# Shaping a nanobody interface against a fly kinase

The target is a sequence from mitogen-activated protein kinase kinase kinase 7-like isoform X1 of *Drosophila innubila*. The binder is a 116-residue nanobody.

Target sequence: MILDRIYKTEYTAPEVLVESKYTEKSDVYSFGIILWEVMSRKKPFSEMSLLEIMDKVQKGIRPDLNDANIFKNTNPIKDFNTKCWHSDPQKRPTMKNLILSLGNMLLSA

Starting binder: EVQLQASGGGLVQAGGSLRLSCAASRSLLDFLNMGWYRQAPGKQRELVASILLSGTIYYPDSVKGRFAISRDNAENTVYLQMNSLKPEDTAVYYCNTLGRDGRQFWGQGTQVTVSS

The site combines nonpolar helical residues, including target L17, V18, L50, L51 and M54, with loops that offer polar side chains and backbone groups. At the start, binder L32, L52, L53 and Y58 cover the nonpolar patch, while binder N33, Y37, S50 and Q104 hydrogen-bond along target V16 to S20.

Numbering runs sequentially along each chain, without an antibody scheme, and CDR1 to CDR3 are the nanobody's binding loops. Each variant edits the best binder so far, called the parent sequence. All structures and outcomes come from structure prediction, and none is measured.

## 1. S50->G + L53->F + Y58->T + Q104->Y

Modeling suggests that, with S50->G + L53->F + Y58->T + Q104->Y, the binder loses much of its affinity. No reliable complex emerges. In the parent, S50 and Q104 hydrogen-bond to the target backbone, Y58 rests on target V18, and L53 meets target L50, L51 and M54. Two contacting side chains shrink and two grow, so no single edit can be blamed.

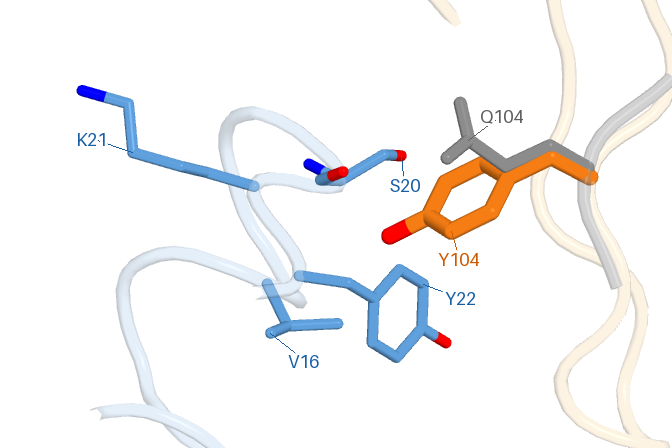
Q104->Y overlaid on the parent's pose, with the old side chain gray, the new one orange, and target V16, S20, K21 and Y22 blue. The close-ups each come from a single predicted structure, whose polar contacts are dashed; the text follows the consensus of the predictions, so the two can differ.

## 2. S54->H + N96->E + L98->N + R100->S

Against the target, the S54->H + N96->E + L98->N + R100->S variant is predicted to perform far worse than the parent sequence. Of the four original residues, only L98 packs firmly, against target V16 and Y22. Polar asparagine may replace it poorly, but the variant's placement is uncertain and the edits cannot be separated.

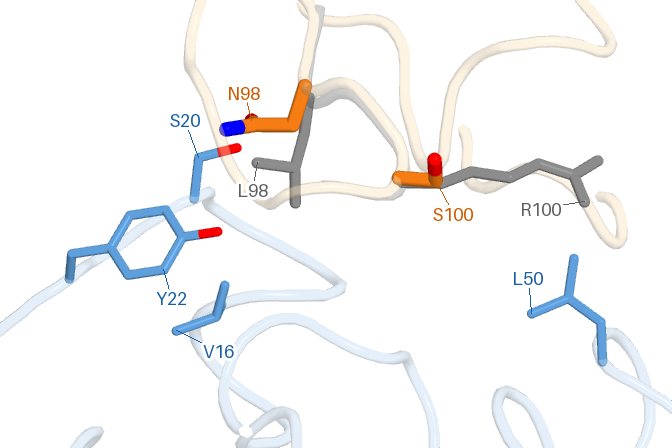
L98->N + R100->S overlaid on the parent's pose, near target V16, S20, Y22 and L50.

## 3. S54->T

With S54->T, predicted affinity rises sharply. Serine at this CDR2 position only grazes target L51 and M54, whereas threonine packs against both. Its extra methyl group probably supplies nonpolar surface while the hydroxyl is retained. Elsewhere, binder Y58 gains contact with target E19 and binder R100 with target L50, although binder Q104 loses its hydrogen bond to the backbone of target S20. This variant becomes the parent sequence.

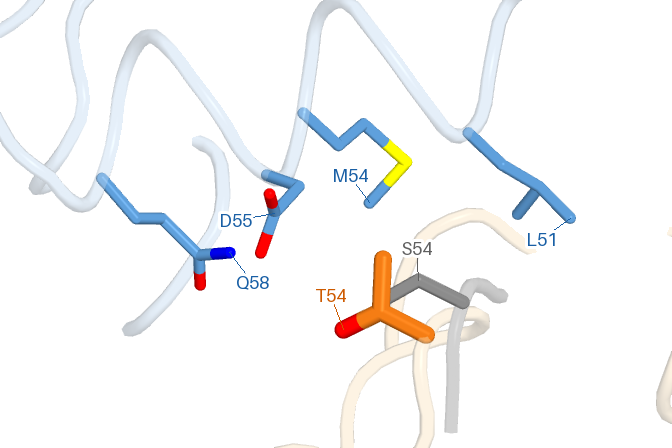
S54->T beside target L51, M54, D55 and Q58.

## 4. L32->R

Were the binder to take on L32->R, the expected result would be a large loss of binding. This CDR1 leucine lies against target L50 and M54, and with arginine the model finds no convincing arrangement. In this parent, a long, charged side chain may be hard to accommodate beside those nonpolar residues.

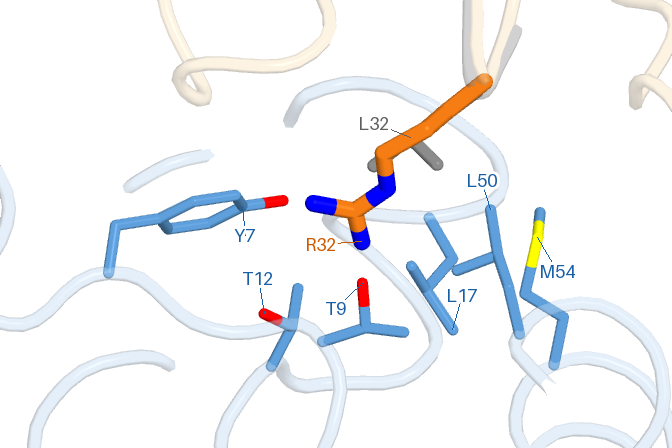
L32->R overlaid on the parent's pose, among target Y7, T9, T12, L17, L50 and M54.

## 5. D30->E + N33->R + T54->S + Q104->D

Modeling suggests that D30->E + N33->R + T54->S + Q104->D costs much of the affinity. Binder D30 has no stable contact, but N33 hydrogen-bonds to target S20 and the backbone of target V16 and L17, and Q104 leans on that serine. Undoing the favorable threonine probably contributes, though without a dependable complex its share is unknown.

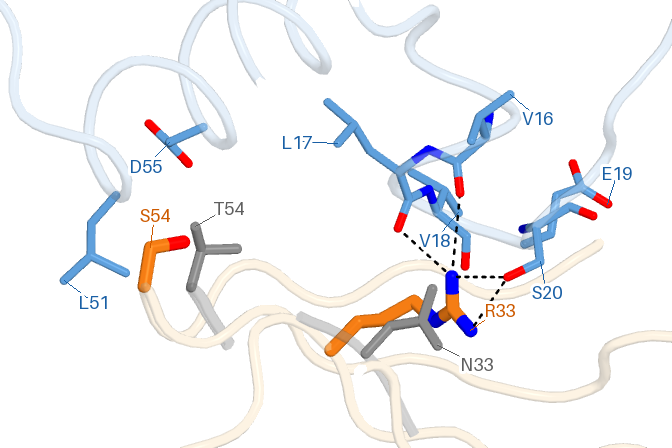
N33->R + T54->S with target V16 to S20, L51 and D55.

## 6. D101->E

The D101->E variant is predicted to perform on par with the parent sequence. Both acidic side chains merely brush target Y7, so the extra methylene in CDR3 finds no new partner. The parent keeps D101.

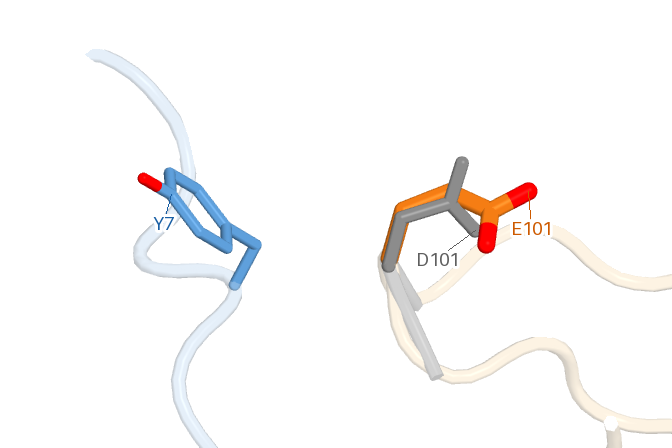
D101->E near target Y7.

## 7. T54->D

In the event of T54->D, affinity is expected to fall steeply. Threonine's packing on target L51 and M54 gives way to an uncertain binding mode. Aspartate is similar in size but charged and without a methyl group, probably a poor match for these nonpolar neighbors and the nearby target D55.

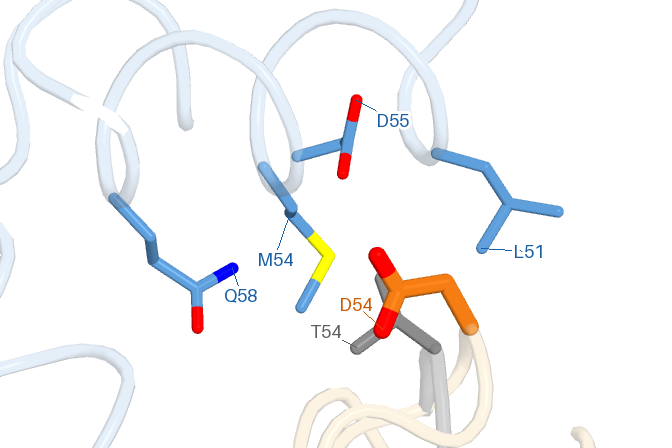
T54->D beside target L51, M54, D55 and Q58.

## 8. L32->I + L53->P + Y58->R + D101->N

Were the binder to adopt L32->I + L53->P + Y58->R + D101->N, predicted binding would be far weaker. Both parent leucines cover target L50 and M54, Y58 contacts target V18 and E19, and D101 is peripheral. Proline could distort CDR2 and arginine could disrupt packing, but the model cannot place this variant securely enough to tell.

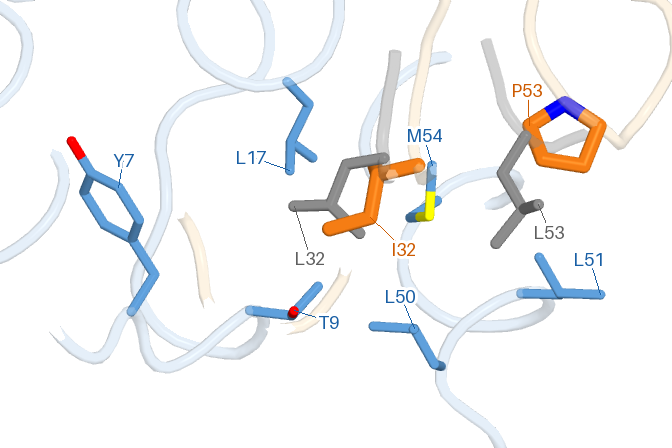
L32->I + L53->P with target Y7, T9, L17, L50, L51 and M54.

## 9. T54->K

Modeling suggests that, upon T54->K, the binder loses a great deal of affinity. No trustworthy complex replaces threonine's fit against target L51 and M54. Since both charges fare badly here, the position seems to prefer a compact, neutral residue.

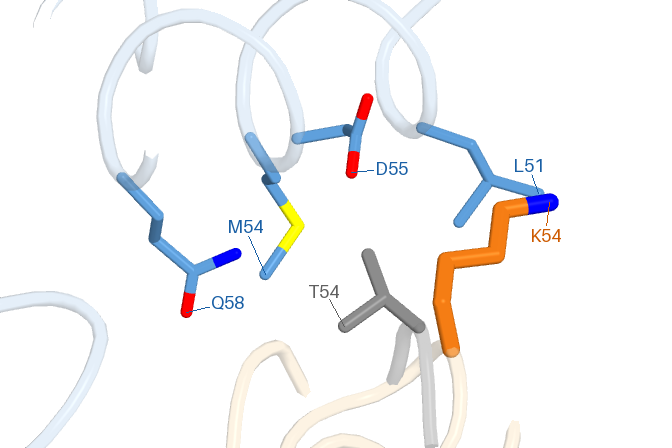
T54->K overlaid on the parent's pose, beside target L51, M54, D55 and Q58.

## 10. L53->F

Against the target, the L53->F variant is computed to perform far worse than the parent sequence. Leucine touches target L50, L51 and M54 together, while phenylalanine leaves the binder without a well-defined position. Both are hydrophobic, so shape probably matters: a rigid ring may not fit where a branched chain does. This edit could be enough to explain variant 1, although that had a different parent.

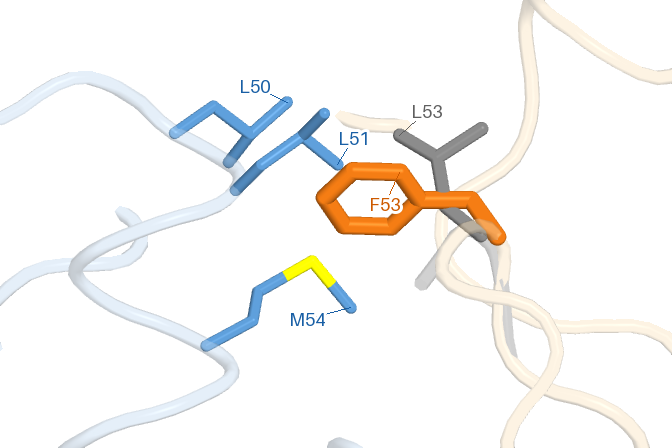
L53->F overlaid on the parent's pose, against target L50, L51 and M54.

## 11. N96->D

With N96->D, affinity is predicted to decrease. Either residue makes only glancing contact with target S20, and elsewhere binder Y58 loses its packing on target E19. The added negative charge may act indirectly, but the local contacts do not explain the loss.

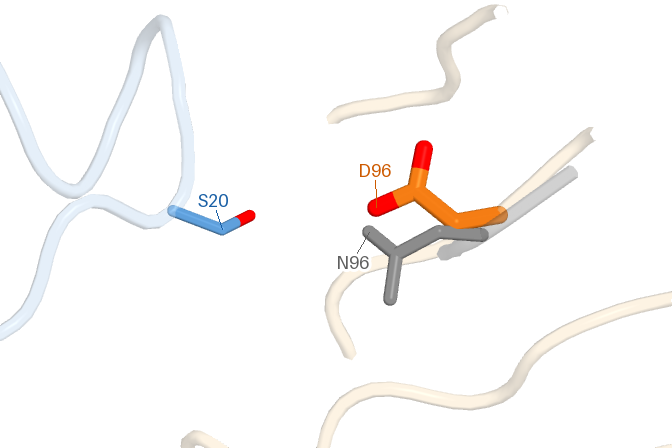
N96->D near target S20.

## 12. G99->A

Were the binder to take on G99->A, modeled binding would stay about the same. Neither residue contacts the target consistently, so CDR3 appears to tolerate the methyl group without profiting from it. The edit is not carried forward.

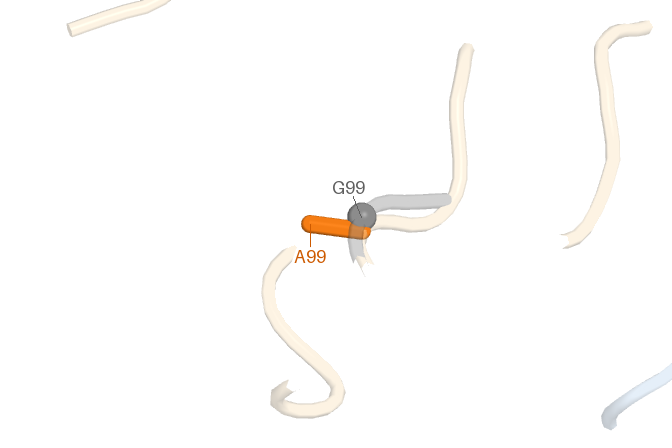
G99->A, with no target residue close enough to show.

## 13. L32->R + N33->R + L52->I + D101->E

Modeling suggests that, with L32->R + N33->R + L52->I + D101->E, the binder gains affinity. It also shifts on the target. R32 preserves leucine's contacts with target L50 and M54, adds packing on target T9 and L17, and hydrogen-bonds to target T9, T12 and the Y7 backbone. Arginine suits such a boundary, having a hydrocarbon stem and a tip rich in hydrogen-bond donors.

Binder E101 forms a salt bridge with target K8, where aspartate only skimmed target Y7. R33 keeps the bond to target S20 but drops asparagine's backbone bonds. I52 holds target V18 and M54 while releasing target L17 and Q58.

Elsewhere, binder T54 gains a hydrogen bond to target Q58, and the backbone of binder R100 bonds to target T9. Binder Y37, L47 and S50 lose their contacts at target V18 and E19. Alone, L32->R is strongly unfavorable and D101->E neutral, so the gain seems to depend on the combination. All four edits enter the parent sequence.

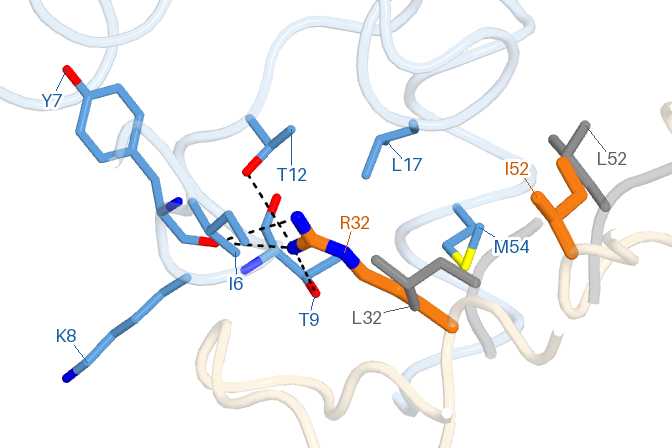
L32->R + L52->I with target I6 to T9, T12, L17 and M54.

## 14. I52->T

The I52->T variant is predicted to perform worse than the new parent sequence. Isoleucine packs against target V18 and M54, which the smaller, more polar threonine hardly reaches. The bond from binder T54 to target Q58 also disappears, suggesting that nonpolar bulk here helps seat CDR2.

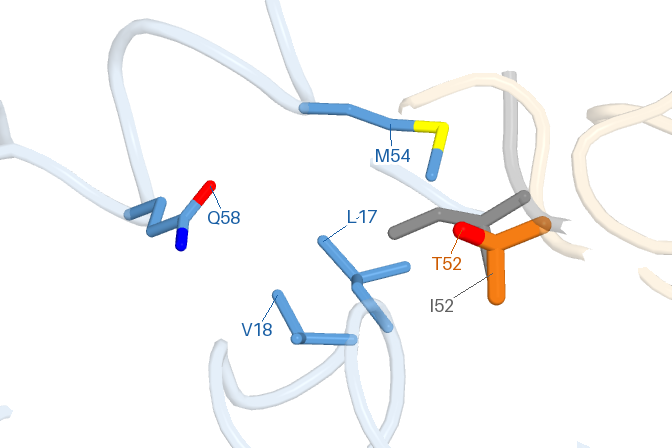
I52->T beside target L17, V18, M54 and Q58.

## 15. T54->Y

In the event of T54->Y, computed affinity drops sharply. The parent's threonine now rests on target M54 and D55 and bonds to target Q58. Tyrosine yields no credible complex, perhaps because its ring needs too much room and carries the hydroxyl too far out.

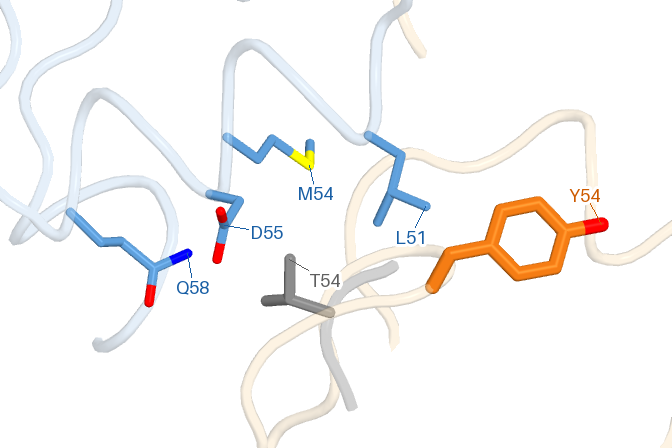
T54->Y beside target L51, M54, D55 and Q58.

## 16. L53->E + T54->L + L98->M + E101->K

Were the binder to adopt L53->E + T54->L + L98->M + E101->K, a large loss of binding would be expected. The variant's geometry is unresolved, but the parent suggests several causes. Binder E53 brings charge to the nonpolar patch, L54 has no hydroxyl for target Q58, M98 alters a contact with target I6, and K101 would face the like-charged target K8. Their separate effects are unknown.

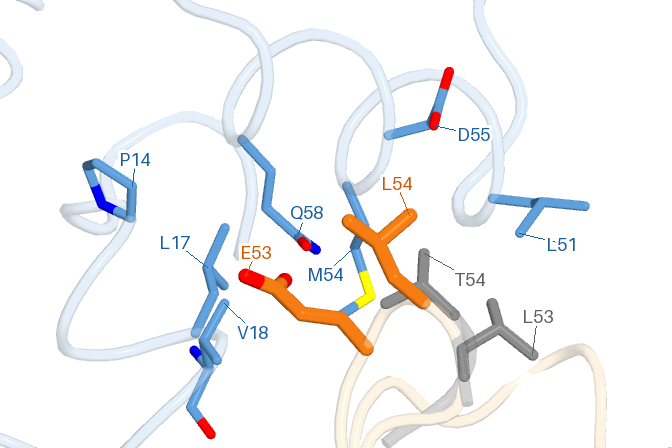
L53->E + T54->L overlaid on the parent's pose, near target L17, V18, L51, M54, D55 and Q58.

## 17. T54->V

Modeling suggests that, upon T54->V, the binder loses affinity. Valine closely matches threonine's shape, with a methyl replacing the hydroxyl. It packs on target L51 and M54 but cannot hydrogen-bond to target Q58, and binder R32 loses its bond to the target Y7 backbone. The loss is milder than with tyrosine, suggesting that compact shape preserves the fit while the hydroxyl adds to it.

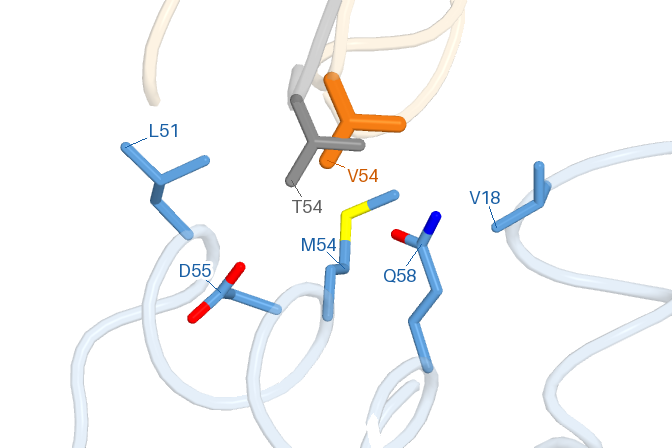
T54->V beside target V18, L51, M54, D55 and Q58.

## 18. R32->L

Against the target, the R32->L variant is predicted to perform far worse than the parent sequence. Leucine retains target L50 and M54 but loses the hydrogen bonds to target Y7, T9 and T12. The binder shifts, and its R33 and L47 gain contacts at target V16, L17 and E19. Meanwhile binder L53 leaves target L50, T54 loses its bond to target Q58, and R100 loses its backbone pairing with target T9. Arginine thus appears to anchor the parent's arrangement. Set beside variant 4, this shows that the rest of the sequence can reverse a position's preference.

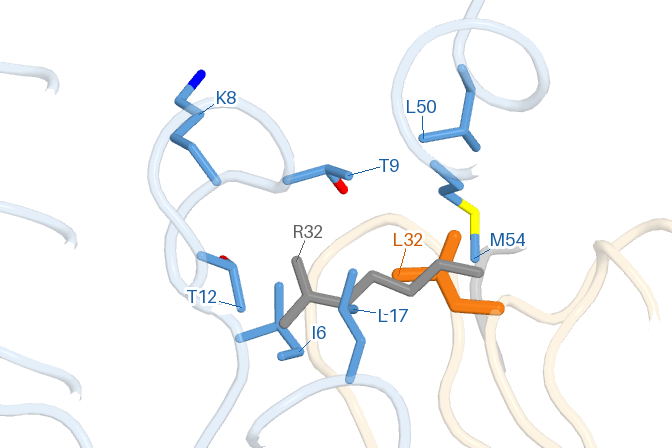
R32->L among target I6, K8, T9, T12, L17, L50 and M54.

## What the predictions favor

The best design is variant 13, which differs from the start by L32->R + N33->R + L52->I + S54->T + D101->E. It is predicted to bind far better than the starting binder, with moderate confidence in the modeled interface.

Final binder: EVQLQASGGGLVQAGGSLRLSCAASRSLLDFRRMGWYRQAPGKQRELVASIILTGTIYYPDSVKGRFAISRDNAENTVYLQMNSLKPEDTAVYYCNTLGREGRQFWGQGTQVTVSS

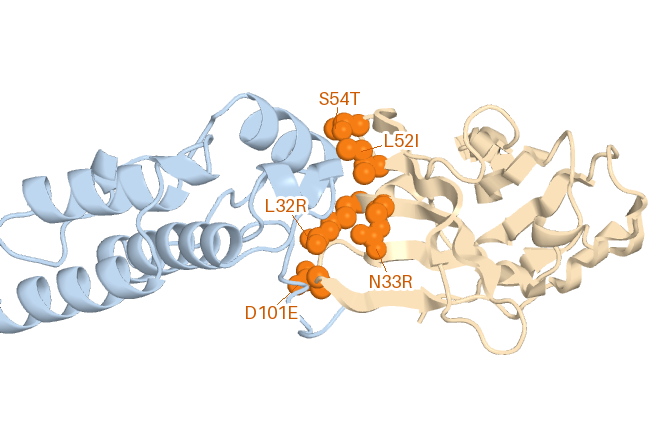
The final complex, with the target pale blue, the binder pale orange, and side chains changed from the start as orange spheres.

On the target's helical patch, the predictions favor closely fitted CDR2 side chains: an aliphatic residue at binder position 52, leucine at 53, and threonine at 54, which offers both compact packing and a hydroxyl for target Q58.

Along the target's I6 to T12 loop, they favor polar partners. Binder R32 links this loop to the nonpolar patch, though it is favored only in the company of R33, I52 and E101 among the sequences tried. Binder E101 pairs with target K8, and binder R100 with target T9 and E10, but their individual contributions in this arrangement are untested.

The predictions argue against an aromatic ring at binder position 53, charge or bulk at 54, a small polar residue at 52, aspartate at 96, and restoring leucine at 32 once the accompanying edits are in place.